Mutations in an antibody Fv directed at a PIN domain-containing protein from Ignavibacteria

Target sequence: MGYLLDSNIIIYASKVENEYVREFIKLNSPFVSFVSVIEVMGFNFPKIEEKEFLEDFFQSAIIHLITNETIKKAVLLKQNKKIALGDSIIAATAIENNLTLVTHNTKDFNWIENLSILDPIKEQ

Starting Fv: VH: EVKLEESGGGLVQAGGSMKLSCVASGFTFSNYIMNWVRQSPEKGLEWVAEIYSKRFNYATHYAESVKGRFSISRDDSRSTVYLQMNNLRAEDTGIYYCTRPPELFRDRETYWGQGTSVTVSS VL: DIVLTQSPASLAVSPGQRATISCRPSESVRNGRIISINWFQQKPGQPPKLLIYATSRLASGVPARFTGSGSGTDFSLNIHPMEEDDIAMYFCQQSNLYPYTFGGGTKLEIK

This is the structural model for those sequences.
């Protein structure tokens, strides 16, 4: 069973109070999209500890790059419904690689057929 | 101040059983992953077992050498982690440490107890 | 299991000089995880103490004369300048993949 994190979950993991998100990552070894590297590391971090966590996380992660299949699926998603470019690429990556998308923004993705979704924040 | 105190070690015959305890203080025990690590002169440091917090249904992982024989558990109301060791072998001899490992890429500290000695005689 | 091959088994270094300890994992990537190395120091009669995590990050209270580096299957701990307080056993560890594994250890002594 494989997981793909959306960008917001990665940011959540860097926050001190979200130890259970870090435990989820440790237990499940999730993948990331290249889009998340850009979205997350392009952010201005006020706390050095958060930046260091994210640097170490991405250095250890397997990053899925964009493929022609990713592009085709993302185009179809954007044709079906208004969806942000990053979200379309992340969803397409999850579908292409048969991964469960880990996100708290389930409403942004739950309309997508053939996409399994997990919200780690609503548990316990 | 974080403190981990192991107990329950001693001498035991091969094939026997023993239960180790580790009492924790100085932190909110129920939020943390806990580990057992052992050390012997022949094999050095060996990770033995890990137990997750309640949010992950106390998920457990074991070294291959102890799987099926050892069981890690915890009692959050007593801030205690346990290691039940069954069918003990000579190679299980060593000092057993209770640890709170660093969080994934976040903690700059790890905490270890002083260890409890386990000797398995034939 | 990921085997960590640590070398040398023992090393004697004069104070003020550089000590270098090598750790080589048997694999660099497995099950979607890239290996990183933690380093531990252990003095006689004490449990191990964390020095370096995530290959190169200093643990709390560890002096900057300890440095970790490496990638793939080639990692090292560097101590410069060497001090008497650094006499200890040193172990590398990976905790990216179950089962977690340790290197065989390096005994560091004063020459």
């Amino acid at each position: 069973m494989g997981y793909l994190l959306d960008s917001n979950i990665i940011i959540y993991a860097s926050k001190v109070e979200n130890e259970y998100v870090r435990e989820f990552i440790k237990l499940n070894s999730p993948f990331v999209s290249f889009v998340s590297v850009i979205e997350v590391m392009g952010f201005n971090f006020p706390k050095i500890e958060e930046k260091e966590f994210l640097e170490d996380f991405f250095q250890s992660a397997i990053i899925h790059l964009i493929t022609n299949e990713t592009i085709k699926k993302a185009v179809l998603l954007k044709q079906n419904k208004k969806i942000a470019l990053g979200d379309s690429i992340i969803a397409a990556t999850a579908i292409e690689n048969n991964l469960t998308l880990v996100t708290h923004n389930t409403k942004d993705f739950n309309w997508i057929e053939n996409l399994s979704i997990l919200d780690p924040i609503k548990e316990q | 101040e974080v403190k981990l105190e192991e107990s329950g070690g001693g001498l035991v015959q091969a094939g026997g059983s023993m239960k180790l305890s580790c009492v924790a203080s100085g932190f909110t025990f129920s939020n943390y992953i806990m580990n057992w690590v052992r050390q012997s002169p022949e094999k050095g440091l060996e990770w033995v077992a890990e137990i997750y917090s309640k949010r992950f249904n106390y998920a457990t992982h074991y070294a291959e050498s102890v799987k099926g024989r050892f069981s890690i558990s915890r009692d959050d109301s007593r801030s205690t982690v346990y290691l039940q060791m069954n069918n003990l072998r000579a190679e299980d001899t060593g000092i057993y440490y209770c640890t709170r490992p660093p969080e994934l890429f976040r903690d700059r500290e790890t905490y270890w107890g002083q260890g409890t000695s386990v000797t398995v005689s034939s | 299991d990921i085997v960590l091959t640590q070398s040398p088994a023992s090393l004697a270094v004069s104070p003020g000089q550089r000590a270098t300890i090598s750790c080589r994992p048997s694999e660099s990537v497995r099950n979607g995880r890239i290996i990183s190395i933690n380093w531990f120091q252990q003095k006689p009669g004490q449990p191990p103490k964390l020095l370096i995590y995530a290959t190169s990050r200093l643990a709390s209270g560890v002096p900057a004369r300890f440095t970790g580096s490496g990638s793939g299957t080639d990692f090292s701990l560097n101590i410069h300048p060497m001090e008497e307080d650094d006499i200890a056993m040193y172990f590398c560890q990976q905790s990216n993949l179950y089962p977690y594994t340790f290197g065989g250890g390096t005994k560091l002594e004063i020459k």

The site comprised two largely helical stretches of the target, Ala13 to Phe31 and Glu49 to Ile62, which mixed charged and hydrophobic side chains. All structures and binding outcomes were computed from modelled interfaces, not measured. Binder residues are marked VH or VL and numbered sequentially along each chain; unmarked residues belong to the target. Each step was compared with the best design so far, termed the parent sequence, and only improvements were carried forward.

(1) VL G32P with VL R33H gave a predicted regression from the parent sequence. In CDR-L1, VL Gly32 had grazed Phe31, Ser60 and Ile62, while VL Arg33 had hydrogen-bonded to Ser29. The variant could not be placed reliably, so any loop distortion by proline remained conjecture.

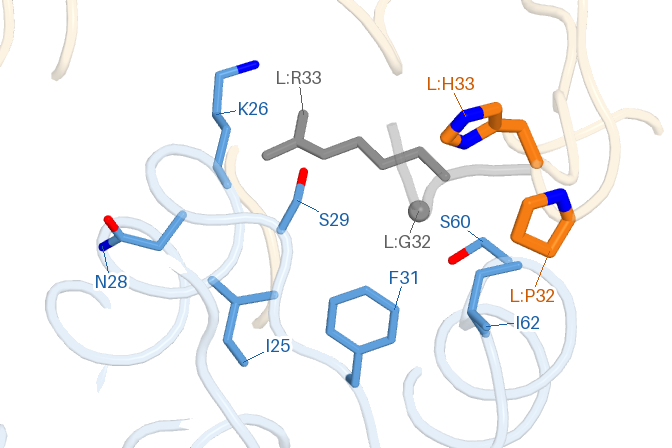
VL G32P and VL R33H overlaid on the parent pose near Ser29, Phe31 and Ile62, with old side chains gray, new ones orange and target residues blue. Dashes in these pictures mark polar contacts in a single prediction; a bond that most other predictions lack is treated as absent in the text.

(2) When VH E103A and VH L104R were introduced, predicted binding was impaired. In CDR-H3, VH Glu103 had formed a salt bridge with Arg22, and VH Leu104 had rested against Ile25 and Lys26. No dependable pose emerged; removing the acid or charging a nonpolar contact could each have been responsible.

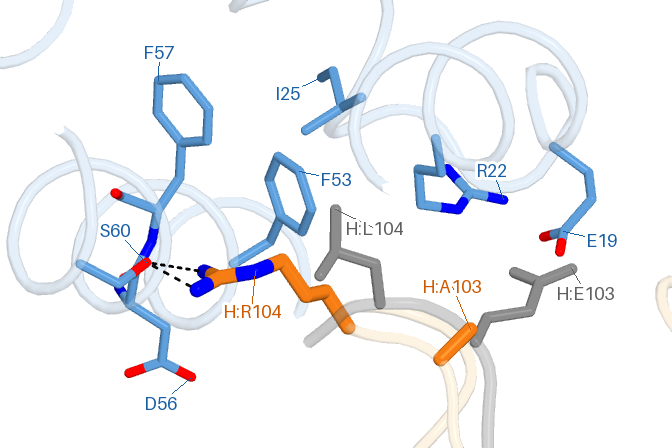
VH E103A and VH L104R beside Arg22, Ile25 and Phe53.

(3) Judged against the parent sequence, VH Y52D with VL I34L conferred diminished predicted binding. VH Tyr52 had lain against Glu23, Lys26 and Leu27, and VL Ile34 against Ser60, Ala61 and Ile62. Exchanging a ring for an acid near Glu23 was a plausible liability, but the new pose was uncertain.

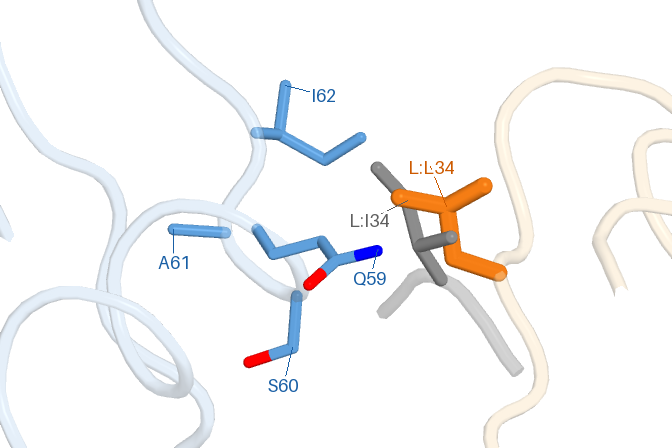
VL I34L overlaid on the parent pose near Ser60, Ala61 and Ile62.

(4) VH Y52V with VH R55P was a predicted regression. These CDR-H2 mutations removed the tyrosine that hydrogen-bonded to the Leu27 backbone and the arginine that leaned on Tyr20. The replacements' contacts could not be assigned.

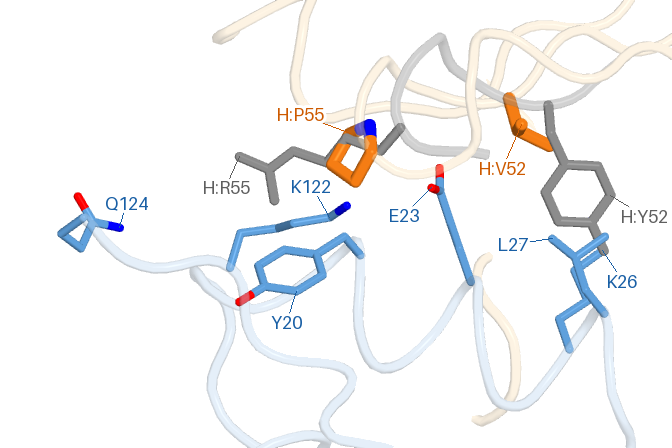
VH Y52V and VH R55P near Tyr20, Glu23 and Leu27.

(5) When VH F56V and VL Y53L were introduced, predicted binding improved greatly, and both were kept. VH Phe56 had contacted Tyr20, Glu23, Phe24 and Leu27, whereas valine reached only Glu23. VL Leu53, in the framework, gave up a marginal contact with Asp56, and the salt bridge from VH Glu50 to Lys26 disappeared. These losses did not explain the gain.

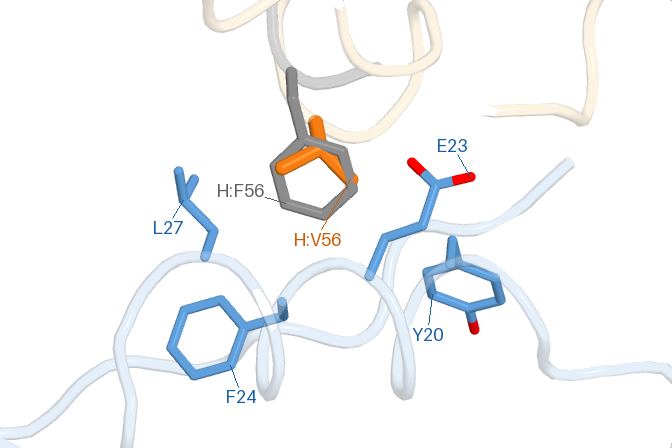
VH F56V beside Tyr20, Glu23, Phe24 and Leu27.

(6) Relative to the new parent sequence, VL G32V with VL S95K conferred greatly diminished predicted binding. VL Gly32 had skimmed Phe31, Ser60 and Ile62, and VL Ser95 had just reached Lys26. Crowding by valine or repulsion between lysines was conceivable, though no reliable pose supported either.

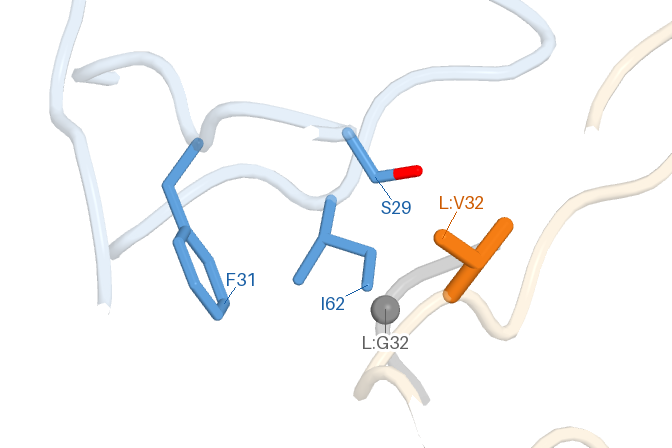
VL G32V near Ser29, Phe31 and Ile62.

(7) VH R55Y with VH F105Y produced a predicted regression. VH Tyr55 only brushed Tyr20 and lacked the arginine's hydrogen bond to the Lys122 backbone. VH Phe105 had contacted Phe53, Asp56, Phe57 and Ser60; tyrosine instead met Val16, Arg22 and Phe53. Its new hydrogen bond to Arg22 apparently did not offset the losses.

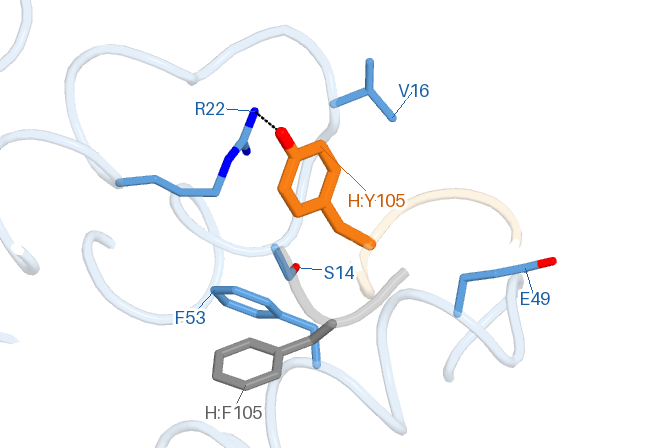
VH F105Y near Val16, Arg22 and Phe53, with the parent overlaid on the new pose.

(8) When VH F105P was introduced alone, predicted binding improved, and the mutation was retained. Proline kept the Phe53 contact but left Asp56, Phe57 and Ser60 for Ser14, Lys15, Val16, Arg22 and Glu50. VH Leu104 gained packing against Glu52 and Phe53, and VH Arg106 a salt bridge with Glu19. The compact, rigid ring probably reseated CDR-H3 between the two target stretches.

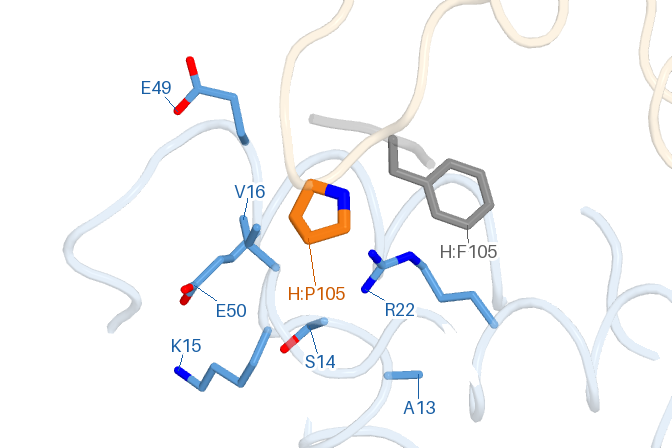
VH F105P near Ser14, Val16, Arg22 and Glu50, with the parent overlaid on the new pose.

(9) Judged against that parent sequence, VH E103K with VL L53F weakened predicted binding. VH Lys103 lay against Glu19 but forfeited the Arg22 salt bridge, while VL Phe53, like the leucine, scarcely reached Asp56. CDR-H2 also lost contacts with Glu17 and Glu19 and gained others with Lys26, suggesting an unfavorable shift.

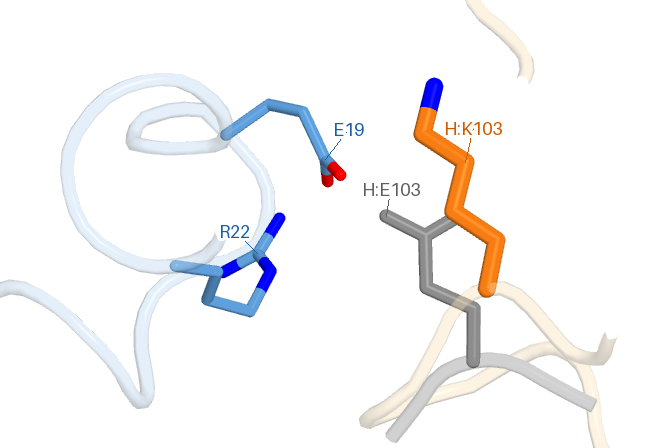
VH E103K beside Glu19 and Arg22.

(10) VH E103D with VL I34K was a predicted improvement, and the pair entered the parent sequence. The shorter acid preserved the Arg22 salt bridge and remained near Glu19. VL Lys34 kept the backbone-to-backbone hydrogen bond with Ser60 and the packing against Ser60 and Ile62. Such similar contacts left the gain unexplained, and neither mutation could be credited alone.

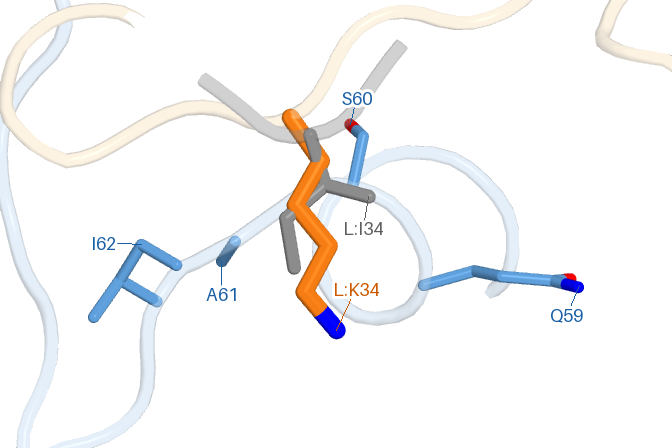
VL I34K beside Gln59, Ser60 and Ile62.

(11) When VH Y52D was introduced alone, the predicted result was impairment. Tyrosine had by now settled against Glu19 and Glu23. Aspartate formed a salt bridge with Lys26 but brought like charge close to Glu23, and VH Asp103 lost its bridge to Arg22. Repulsion and lost contacts probably outweighed the new pairing.

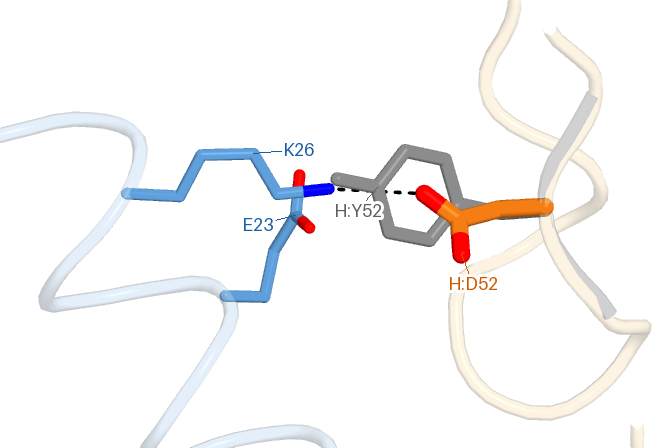
VH Y52D near Glu23 and Lys26, with the parent overlaid on the new pose.

(12) Compared with the parent sequence, VL G32I conferred diminished predicted binding. Glycine had made backbone-to-backbone hydrogen bonds with Ser29 and Ile62; isoleucine exchanged them for packing against Phe31 and Ile62. Neighboring VL Arg33 also lost its bond to the Phe57 backbone. A side chain here seemed to obstruct the loop's close approach.

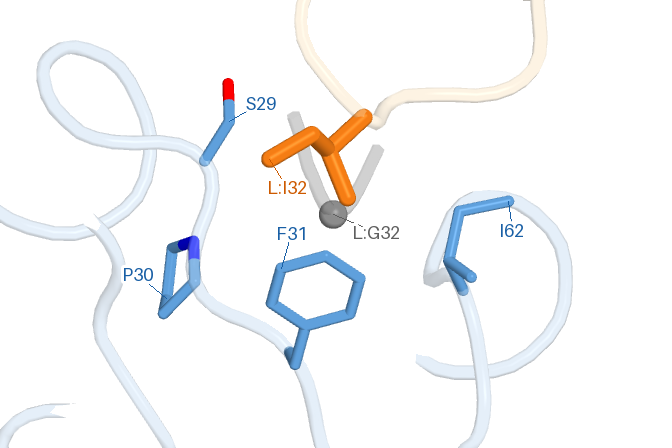
VL G32I beside Ser29, Phe31 and Ile62.

(13) VH P105F with VL N31Y was a large predicted regression. Of the proline's broad set of contacts, the restored phenylalanine retained only Phe53, consistent with step 8. VL Tyr31 also lost the asparagine's contact with Ser29, so the penalty may have been shared.

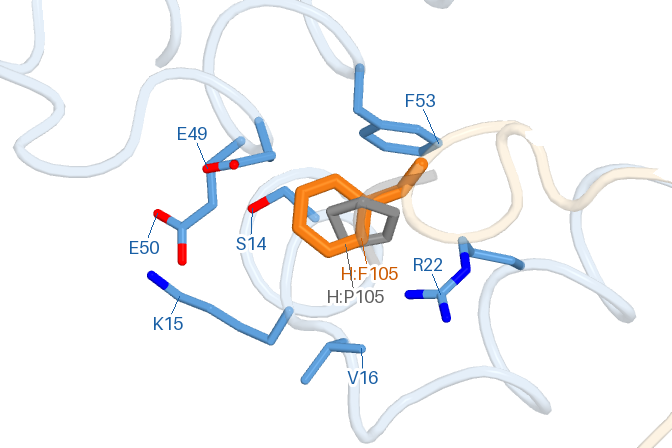
VH P105F among Val16, Arg22, Glu49 and Phe53.

(14) When VH Y52E and VH R55M were introduced, predicted binding was severely impaired. VH Glu52 sat close to both Glu19 and Glu23, again suggesting repulsion. VH Met55 touched Glu17 and Glu19, but the arginine's positive charge and backbone hydrogen bond to Tyr20 were gone.

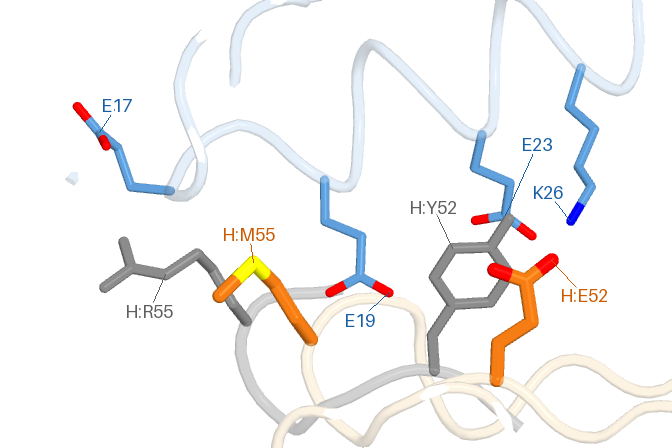
VH Y52E and VH R55M near Glu17, Glu19 and Glu23.

(15) Judged against the parent sequence, VH V56Y with VH D103N conferred much weaker predicted binding. Valine had contacted Glu19 and Tyr20; tyrosine spread over Tyr20, Glu23 and Phe24, much as the original phenylalanine had. VH Asn103 hydrogen-bonded to Glu19 but lost the Arg22 salt bridge. Either the added bulk or the missing charge could have mattered.

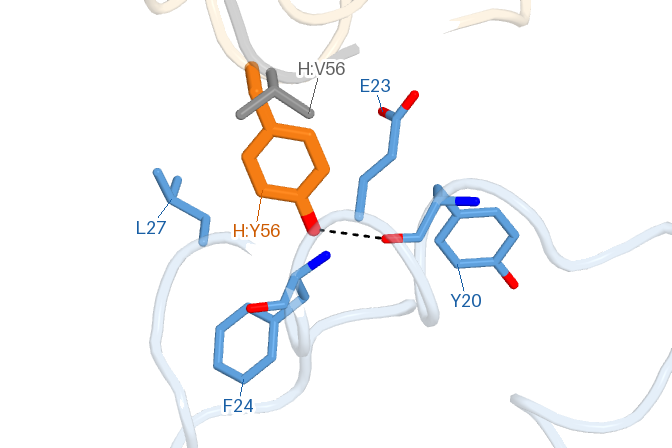
VH V56Y near Tyr20, Glu23 and Phe24, with the parent overlaid on the new pose.

(16) VH L104F gave essentially no predicted change from the parent sequence and was not kept. Phenylalanine added Glu49 to the leucine's contacts with Glu52 and Phe53 but lost a backbone hydrogen bond to Arg22, while VH Pro105 parted from Lys15 and Glu50. Gains and losses appeared to cancel.

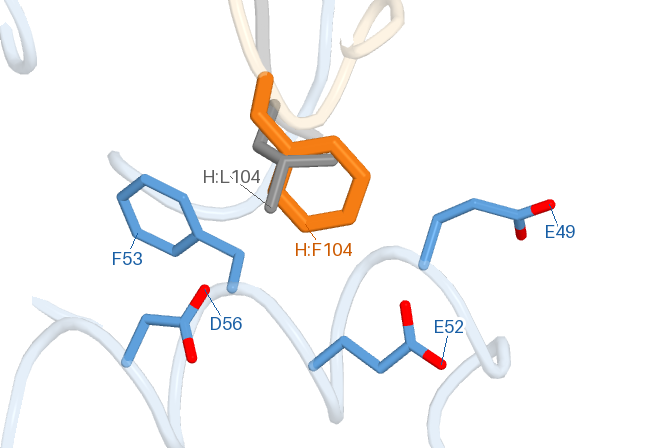
VH L104F beside Glu49, Glu52 and Phe53.

The best design was that of step 10: VH: EVKLEESGGGLVQAGGSMKLSCVASGFTFSNYIMNWVRQSPEKGLEWVAEIYSKRVNYATHYAESVKGRFSISRDDSRSTVYLQMNNLRAEDTGIYYCTRPPDLPRDRETYWGQGTSVTVSS VL: DIVLTQSPASLAVSPGQRATISCRPSESVRNGRKISINWFQQKPGQPPKLLILATSRLASGVPARFTGSGSGTDFSLNIHPMEEDDIAMYFCQQSNLYPYTFGGGTKLEIK

It carried VH F56V, VH E103D, VH F105P, VL I34K and VL Y53L. Its interface was modelled with confidence, and its predicted binding was far better than that of the starting Fv.

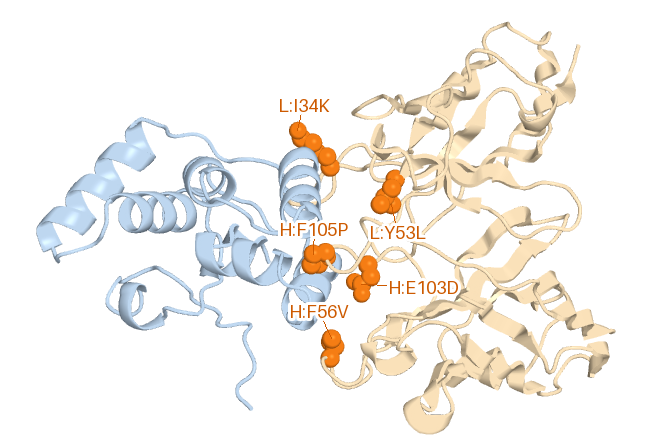
The final complex, with the target pale blue, the binder pale orange and side chains differing from the start as orange spheres.

Overall, the predictions favored a CDR-H3 with proline at VH 105, seated among Val16, Arg22 and Phe53, and leucine or phenylalanine at VH 104. They favored tyrosine at VH 52 against Glu19 and Glu23, and glycine at VL 32 for backbone pairing with Ser29 and Ile62. Support for an acid at VH 103 facing Arg22, a small hydrophobic residue at VH 56, arginine at VH 55, lysine at VL 34 and leucine at VL 53 came only from paired mutations. VH Arg108 and VL Arg57, never varied, supplied salt bridges to the acidic patch of Glu52, Glu55 and Asp56. The predictions disfavored acids at VH 52, added bulk at VL 32, and aromatic rings at VH 105 and, less certainly, VH 56.